Mutating a nanobody against a LysR family helix-turn-helix protein

The target was a regulatory helix-turn-helix protein of the LysR family from Thermoactinomycetaceae, possibly just one domain of it. The site was a mostly helical surface, with charged side chains set among hydrophobic ones. The binder was a 119-residue nanobody. All structures, and all verdicts on binding, came from computation rather than measurement.

Target sequence: MEIYQLRYFLTIVKCKNFTKAAKQLHITQPALSKQMKCLEEEMRQKLLLRTRKGVQLTPEGKLLKKHAETILMEVEKVNQYIKKESV

Starting nanobody: QVQLVESGGGLVQPGGSLRLSCAASGSIDSLDFMGWYRQAPGEQRESVASMLSEENIYYADSVKGRFTISRDNAKNTVALQMNSLKPEDTAVYYCHARQFGYLGTEPYWGQGTQVTVSS

Here is the predicted structure of the unmutated complex.
């Protein structure tokens, strides 16, 4: 499980659409879909479901979303404490 | 390109309150992290608050309990409610955002808004 896969996963959840998420991430939709399949294979669980209303979370997907947000907040704290970012 | 525009700064007496607002505009659908930094003259820029979701909010220790961050994802806006202001809160406050990307995150900065707390 890689940090970039968590960013991709959360972007899909936010956009509710693989094509829109891929545009925001500046990657192709097939590349994004492949990464989510790899993540689901590693977790041995379905995380995302396609529905008429767009992409939805499974119960396992909801659990991952909660933990992924916590992990990425810790990454952001590292950026805040260590990196100085230009304006 | 994304532009962040702050508003709501000004002069206030110690113990007073201010509400800062930041609107994002440009060629984006949504931002991932949104938050606030501040910089006093001669000091390094420091994080004040950052928000990824309602369940994941960071506050600097110096402002915890006094400042509240909130956002409206539909409007791509973030706000900072600042209560019980102290002279040490005097700084330029910058809206800050990050968007998830292929290799990392893309940062965006506002122009800054002055907050002055003095008697």
């Amino acid at each position: 499980m890689e940090i970039y896969q968590l960013r991709y996963f959360l972007t899909i959840v936010k956009c509710k659409n693989f094509t829109k998420a891929a545009k925001q991430l500046h990657i192709t939709q097939p590349a994004l879909s492949k990464q989510m399949k790899c993540l689901e294979e590693e977790m041995r669980q379905k995380l995302l479901l396609r529905t008429r209303k767009g992409v939805q979370l499974t119960p396992e997907g909801k659990l991952l979303k909660k933990h992924a947000e916590t992990i990425l907040m810790e990454v952001e704290k590292v950026n805040q404490y260590i990196k100085k970012e230009s304006v | 390109q994304v532009q962040l525009v702050e508003s709501g700064g000004g002069l206030v007496q110690p113990g007073g309150s201010l509400r800062l607002s930041c609107a994002a505009s440009g060629s984006i659908d949504s931002l991932d992290f949104m938050g606030w930094y501040r910089q006093a003259p001669g000091e390094q820029r420091e994080s004040v608050a950052s928000m990824l979701s309602e369940e994941n909010i960071y506050y600097a220790d110096s402002v915890k309990g006094r400042f509240t961050i909130s956002r409206d994802n539909a409007k791509n806006t973030v706000a900072l409610q600042m209560n019980s202001l102290k002279p040490e809160d005097t700084a330029v406050y910058y809206c800050h955002a990050r968007q998830f990307g292929y290799l990392g995150t893309e940062p965006y900065w506002g122009q800054g808004t002055q907050v002055t707390v003095s008697s």

Numbering runs sequentially along each chain and follows no antibody scheme. Every mutation was in the nanobody, and each step was made on the best design so far, the incumbent.

The first step was D29Y+S30A+H96N. In CDR1, D29 had no steady contact and S30 hydrogen-bonded to target K14, while H96 in CDR3 grazed target E76 and E85. The variant was predicted to hold the target far more loosely than the incumbent and was dropped. It could not be placed reliably, so the cause stayed open, though alanine has no hydroxyl to offer K14.

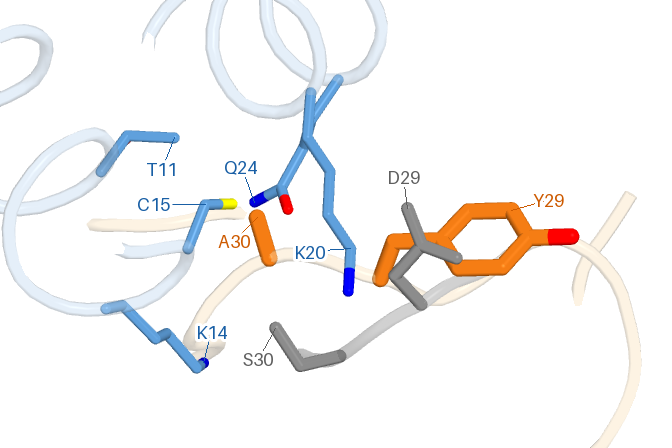
S30A and D29Y laid onto the earlier pose near target K14 and Q24, with old side chains gray, new ones orange and target residues blue. These views use one predicted model apiece and draw its polar contacts as dashes; the text counts only contacts that most of the models share.

Next came F33D+L103I. F33 in CDR1 lay against target L72, M73 and E76, and L103 in CDR3 brushed target R7. Computed affinity trailed the incumbent's by a wide margin, with no dependable pose. Putting a carboxylate on a greasy patch beside a glutamate was the likelier problem, although the mutations were not separated.

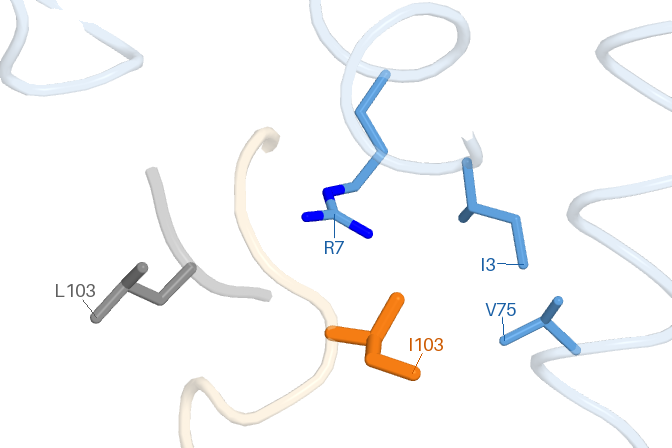
L103I laid onto the earlier pose, with target I3, R7 and V75.

Step 3, L103R+T105E, changed two CDR3 residues that only skimmed target R7. Predicted recognition was better, and this became the incumbent. R103 still only skimmed R7 and E105 had no steady partner, so their own contacts did not explain the gain. Nanobody E106 acquired a salt bridge to target K83, perhaps through a resettling of the loop.

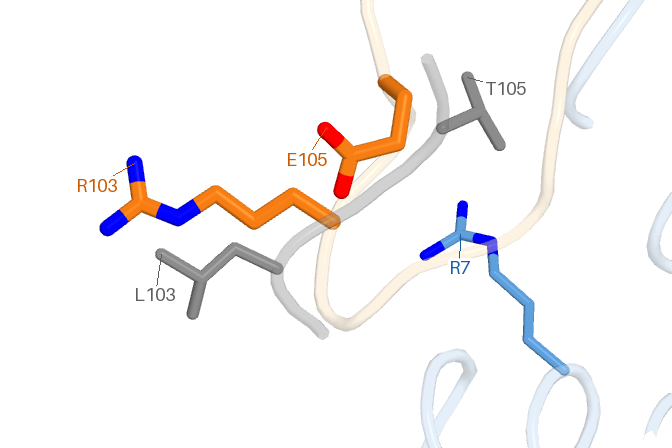
L103R and T105E beside target R7.

Step 4 was E55D+F100Y. E55 in CDR2 sat near the like charge of target E69, and F100 in CDR3 nestled against target R7, L10 and L72. The modelled interface was much less stable, so the incumbent stayed. D55 made no steady contact, Y100 kept R7 and L72 but lost L10, and the E106 salt bridge went. A hydroxyl may be unwelcome among those leucines.

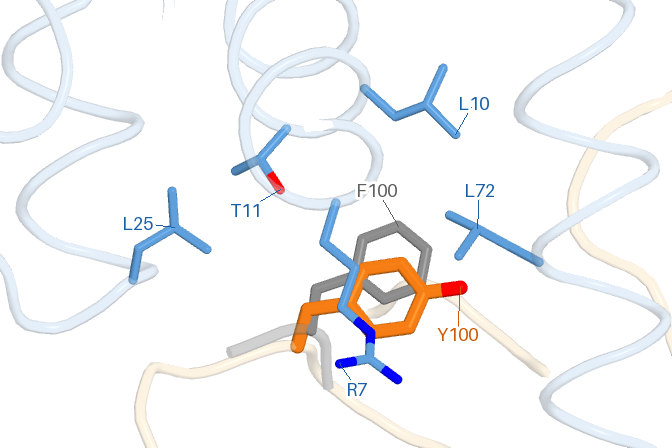
F100Y among target R7, L10, T11, L25 and L72.

Step 5, L52T+F100A, altered the CDR2 leucine resting on target E69 and the same phenylalanine. It produced a large predicted loss in binding and was discarded. No trustworthy pose emerged, plausibly because shrinking both side chains removed too much hydrophobic surface.

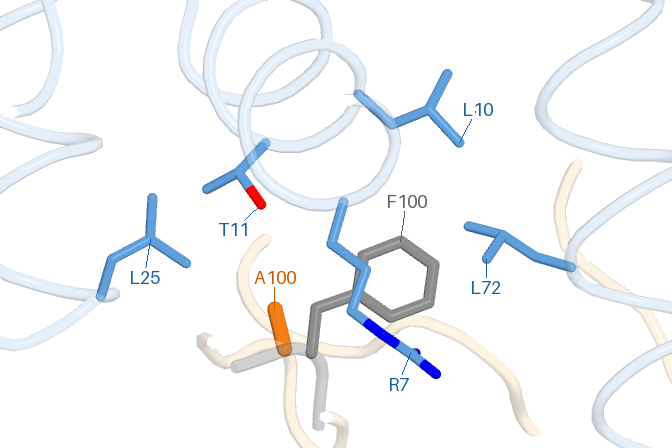
F100A with target R7, L10, T11, L25 and L72.

In step 6, N56F+G101H, the CDR2 asparagine had leaned on target E69, and the CDR3 glycine had faint contact with target Y4, R7, Y8 and L25. The computed effect was about null, and neither mutation was kept. F56 spread across E69, T70 and M73, and H101 reached target H26. Nanobody S47 and Y58 lost hydrogen bonds to target Q80 and Y81, which may have offset the added contact.

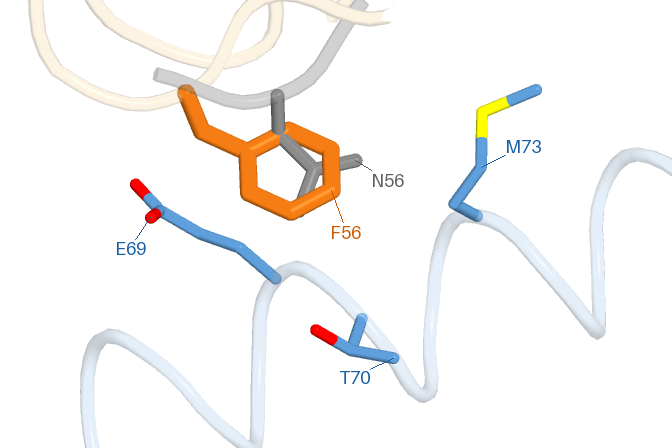
N56F beside target E69, T70 and M73.

Step 7 was S30R+F100L, replacing the serine bonded to target K14 and the ring against target R7, L10 and L72. The predicted grip was far looser, and the incumbent remained. R30 turned to target Q24 and H26, hydrogen-bonding to the latter. L100, like the tyrosine, missed L10, suggesting that hydrophobicity without the right reach was not enough.

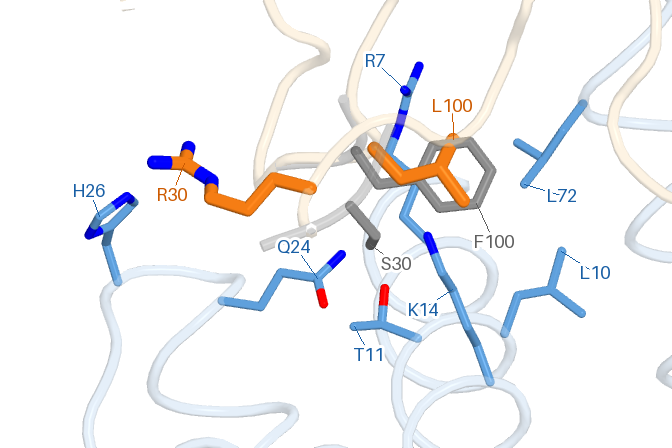
F100L and S30R, with target residues including L10, K14, H26 and L72.

Step 8 was R98K+F100W. R98 in CDR3 had formed salt bridges to target E76 and E85 and touched N79, while F100 still met R7, L10 and L72. Predicted affinity exceeded the incumbent's, and both mutations were carried forward. K98 kept the salt bridges, and W100 kept the phenylalanine's partners, L10 included. Nanobody R103 gained a hydrogen bond to target Y4, and Y102 bonded backbone to backbone with target L25. The broader indole plausibly filled its site better, though the lysine may have contributed.

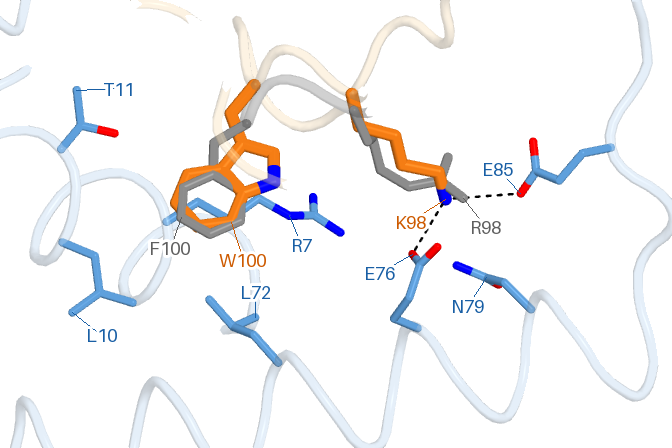
F100W and R98K, with target residues including R7, L10, L72, E76 and E85.

Step 9, F33Y+L52I, changed the ring on target L72, M73 and E76 and the leucine on target E69. Modelled recognition was far poorer, and the pair was rejected. I52 added contact with L72 and M73, but Y33 retained only E76, and nanobody R103 let go of target Y4. As with aspartate, a polar group at position 33 may have suited the hydrophobic patch badly.

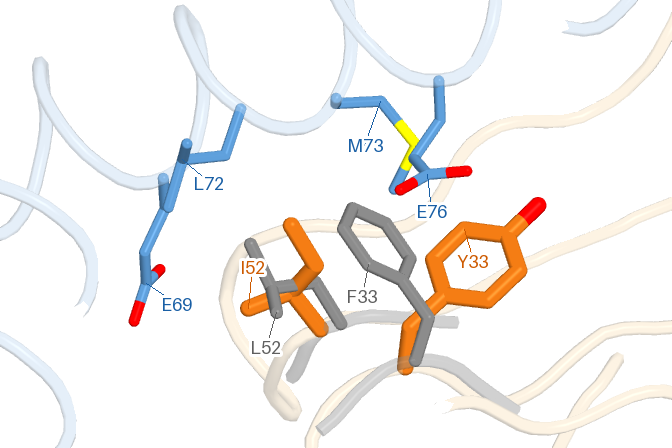
F33Y and L52I against target E69, L72, M73 and E76.

Step 10 was S30V+N56T. By then S30 only brushed target K14 and Q24, and N56 rested on target E69 and M73. The interface was predicted to be about as stable as before, so the incumbent stood. V30 bonded to Q24 through its backbone, and T56 kept the asparagine's contacts while hydrogen-bonding to E69. Both positions seemed to tolerate a small branched side chain.

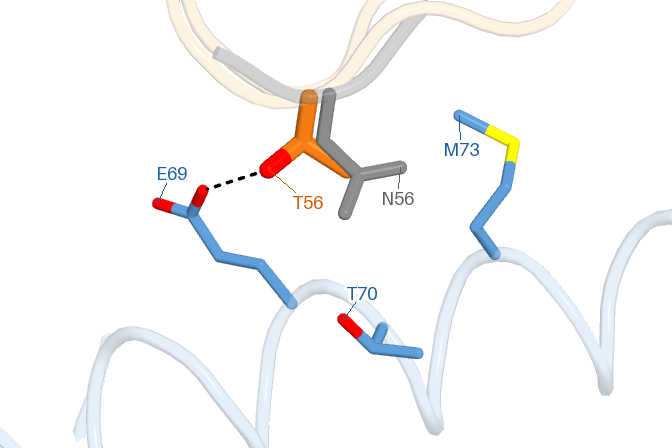
N56T beside target E69, T70 and M73.

Step 11, D32Y+H96G, replaced the CDR1 aspartate salt-bridged to target K14 and a histidine that grazed target E76. It produced a steep computed loss, gave no reliable pose and was set aside. Losing the charge pair was a reasonable suspect, but glycine might also have loosened the base of CDR3.

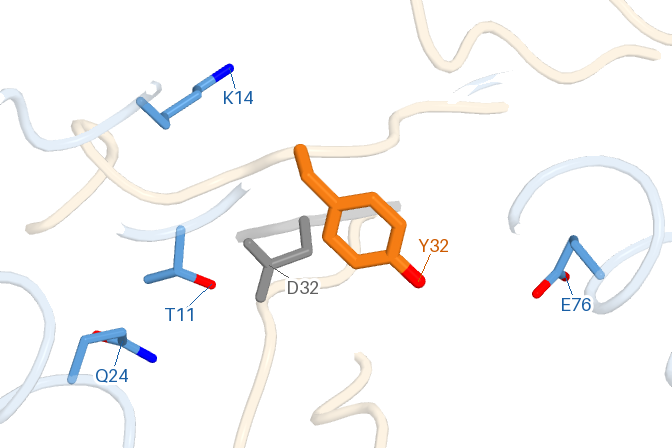
D32Y with target T11, K14, Q24 and E76.

Step 12 was S50Q+L52Q in CDR2, where S50 hydrogen-bonded to target Q80 and L52 lay on target E69. The predicted effect was strongly unfavorable, and neither was kept. Q50 met target M73 in place of Q80, Q52 stayed on E69, and nanobody Y102 lost its backbone bond to target L25. Two long polar side chains may have fitted poorly beside the methionine.

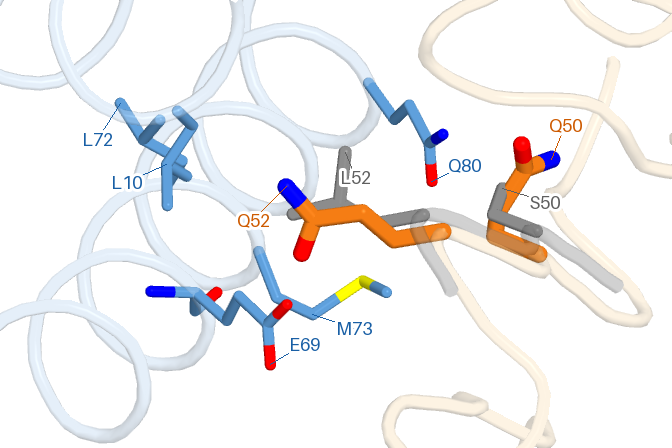
L52Q and S50Q, with target residues including E69, M73 and Q80.

Step 13 was D29Q+R103Y. D29 now had a backbone hydrogen bond to target K14, while R103 lay on and bonded to target Y4, with a backbone bond to Y8. The variant was predicted to hold on more loosely than the incumbent and was dropped. Q29 only grazed K14 and Q24, and Y103 had no steady contact, so lost hydrogen bonds at either position could account for it.

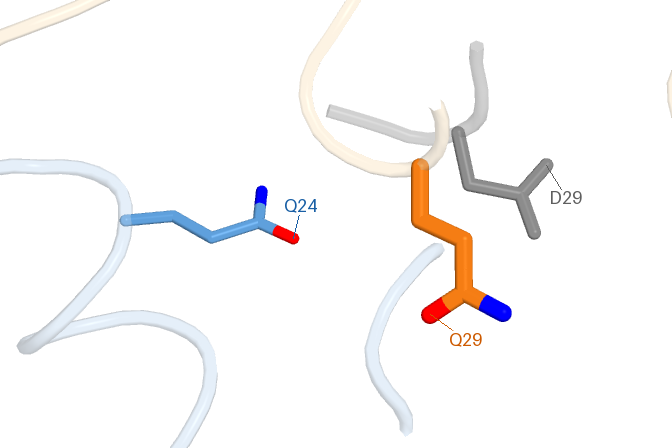
D29Q near target Q24.

Step 14, G101D+G104P, changed two CDR3 glycines, the first lightly touching target Y8 and L25 and the second target R7. Computed affinity fell far behind the incumbent's, no convincing pose was found, and the glycines stayed. Proline may have prevented the loop's bound shape, or the new charge may have been costly near Y8 and L25.

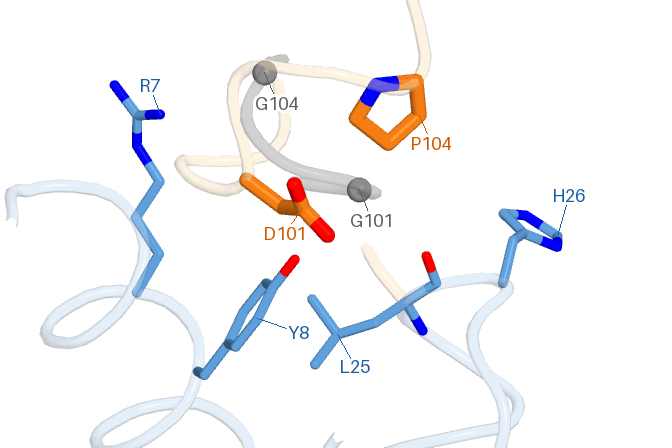
G101D and G104P laid onto the earlier pose, with target R7, Y8, L25 and H26.

Step 15 was Y58L+K98L. Y58 in CDR2 covered target M73 and K77 and bonded to Y81, and K98 paired with target E76 and E85. Predicted recognition was essentially intact, which left the incumbent in place. L58 kept only K77, and L98 merely brushed E76. Those salt bridges may have been worth little, as exposed ones often are, or new contacts from nanobody L52 and N56 may have compensated.

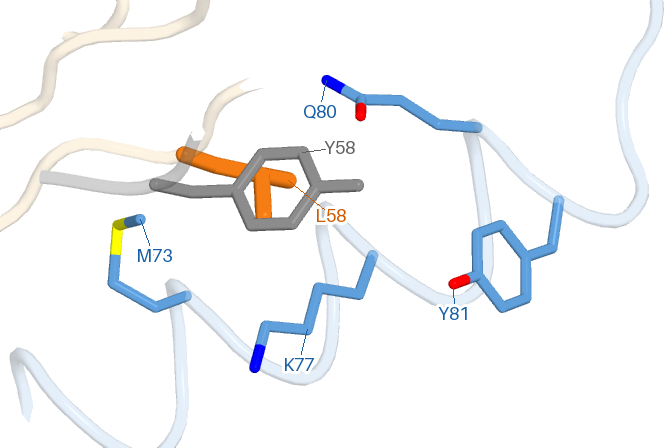
Y58L with target M73, K77, Q80 and Y81.

Step 16 was N56T+G101I+Y102G. N56 rested on target E69 and M73, G101 skimmed target Y8 and L25, and Y102 touched target I27 while bonding backbone to backbone with L25. The modelled interface was more stable, making this the incumbent. T56 bonded to E69, I101 settled against target H26, and G102 kept the L25 bond and added a backbone bond to Y8. Nanobody L52 also reached target L72 and M73. Since N56T had been part of a neutral step, the CDR3 pair was the likelier source, perhaps because glycine let the backbone fit more closely.

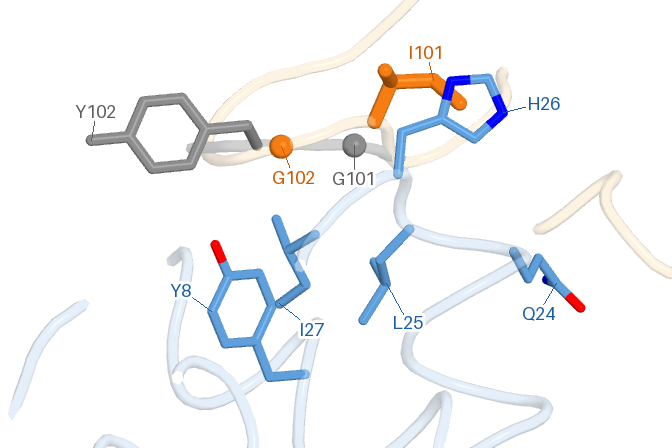
Y102G and G101I, with target Y8, Q24, L25, H26 and I27.

Step 17, T56N+W100Q, reverted the threonine on target E69 and M73 and replaced the tryptophan on target R7, L10 and L72. It produced a large predicted loss and was not adopted. N56 made the same contacts as the threonine, whereas Q100 bonded to R7 and touched target L25 but left L10 and L72. That pointed to the missing aromatic surface, for which a hydrogen bond was apparently no substitute.

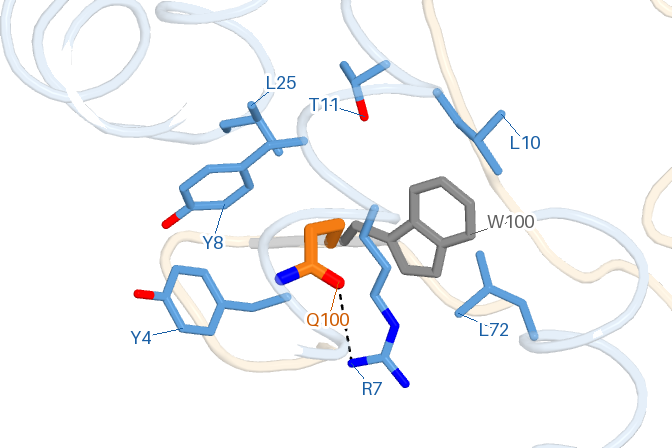
W100Q, with target residues including R7, L10, L25 and L72.

Step 18 was L52I+W100N, with L52 on target E69, L72 and M73 and W100 on target R7, L10 and L72. The computed effect was heavily unfavorable, and the incumbent was retained. The pose shifted, I52 lost L72, and N100 only grazed target Q24. The small amide probably could not anchor CDR3, although isoleucine may have shared the blame.

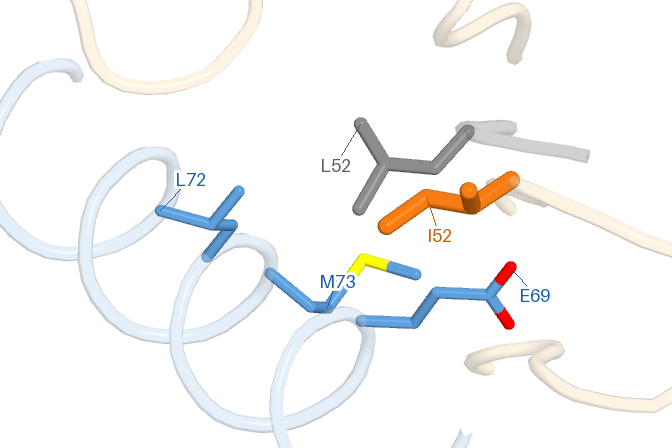
L52I beside target E69, L72 and M73.

The best design overall came from step 16 and carried N56T+R98K+F100W+G101I+Y102G+L103R+T105E. It was predicted to bind far better than the start, with a confidently modelled interface.

Final nanobody: QVQLVESGGGLVQPGGSLRLSCAASGSIDSLDFMGWYRQAPGEQRESVASMLSEETIYYADSVKGRFTISRDNAKNTVALQMNSLKPEDTAVYYCHAKQWIGRGEEPYWGQGTQVTVSS

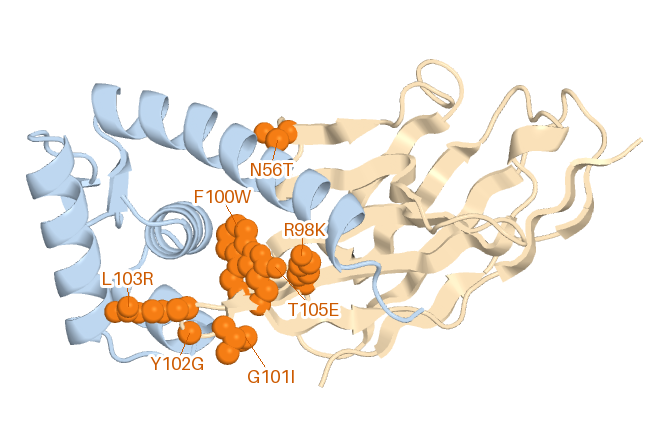
The final complex, with the target pale blue, the nanobody pale orange and side chains that differ from the start as orange spheres.

With the caveat that no mutation was tried alone, the predictions favored a large, mostly nonpolar aromatic at nanobody position 100, spanning target R7, L10 and L72. Tryptophan or phenylalanine served, while every variant with tyrosine, leucine, alanine or an amide there fared much worse. They also favored nanobody F33 and L52 on the target patch around L72 and M73, and D32 opposite target K14. In CDR3, the preferred arrangement had I101 against target H26, G102 bonding through its backbone to target Y8 and L25, and R103 on target Y4, with E105 finally pairing with target R7.

Nanobody positions 56, 58 and 98 looked more forgiving. The predictions argued against polar replacements at 33, 52 and 100, against giving up the aspartate at 32, and against combining an acid at 101 with proline at 104.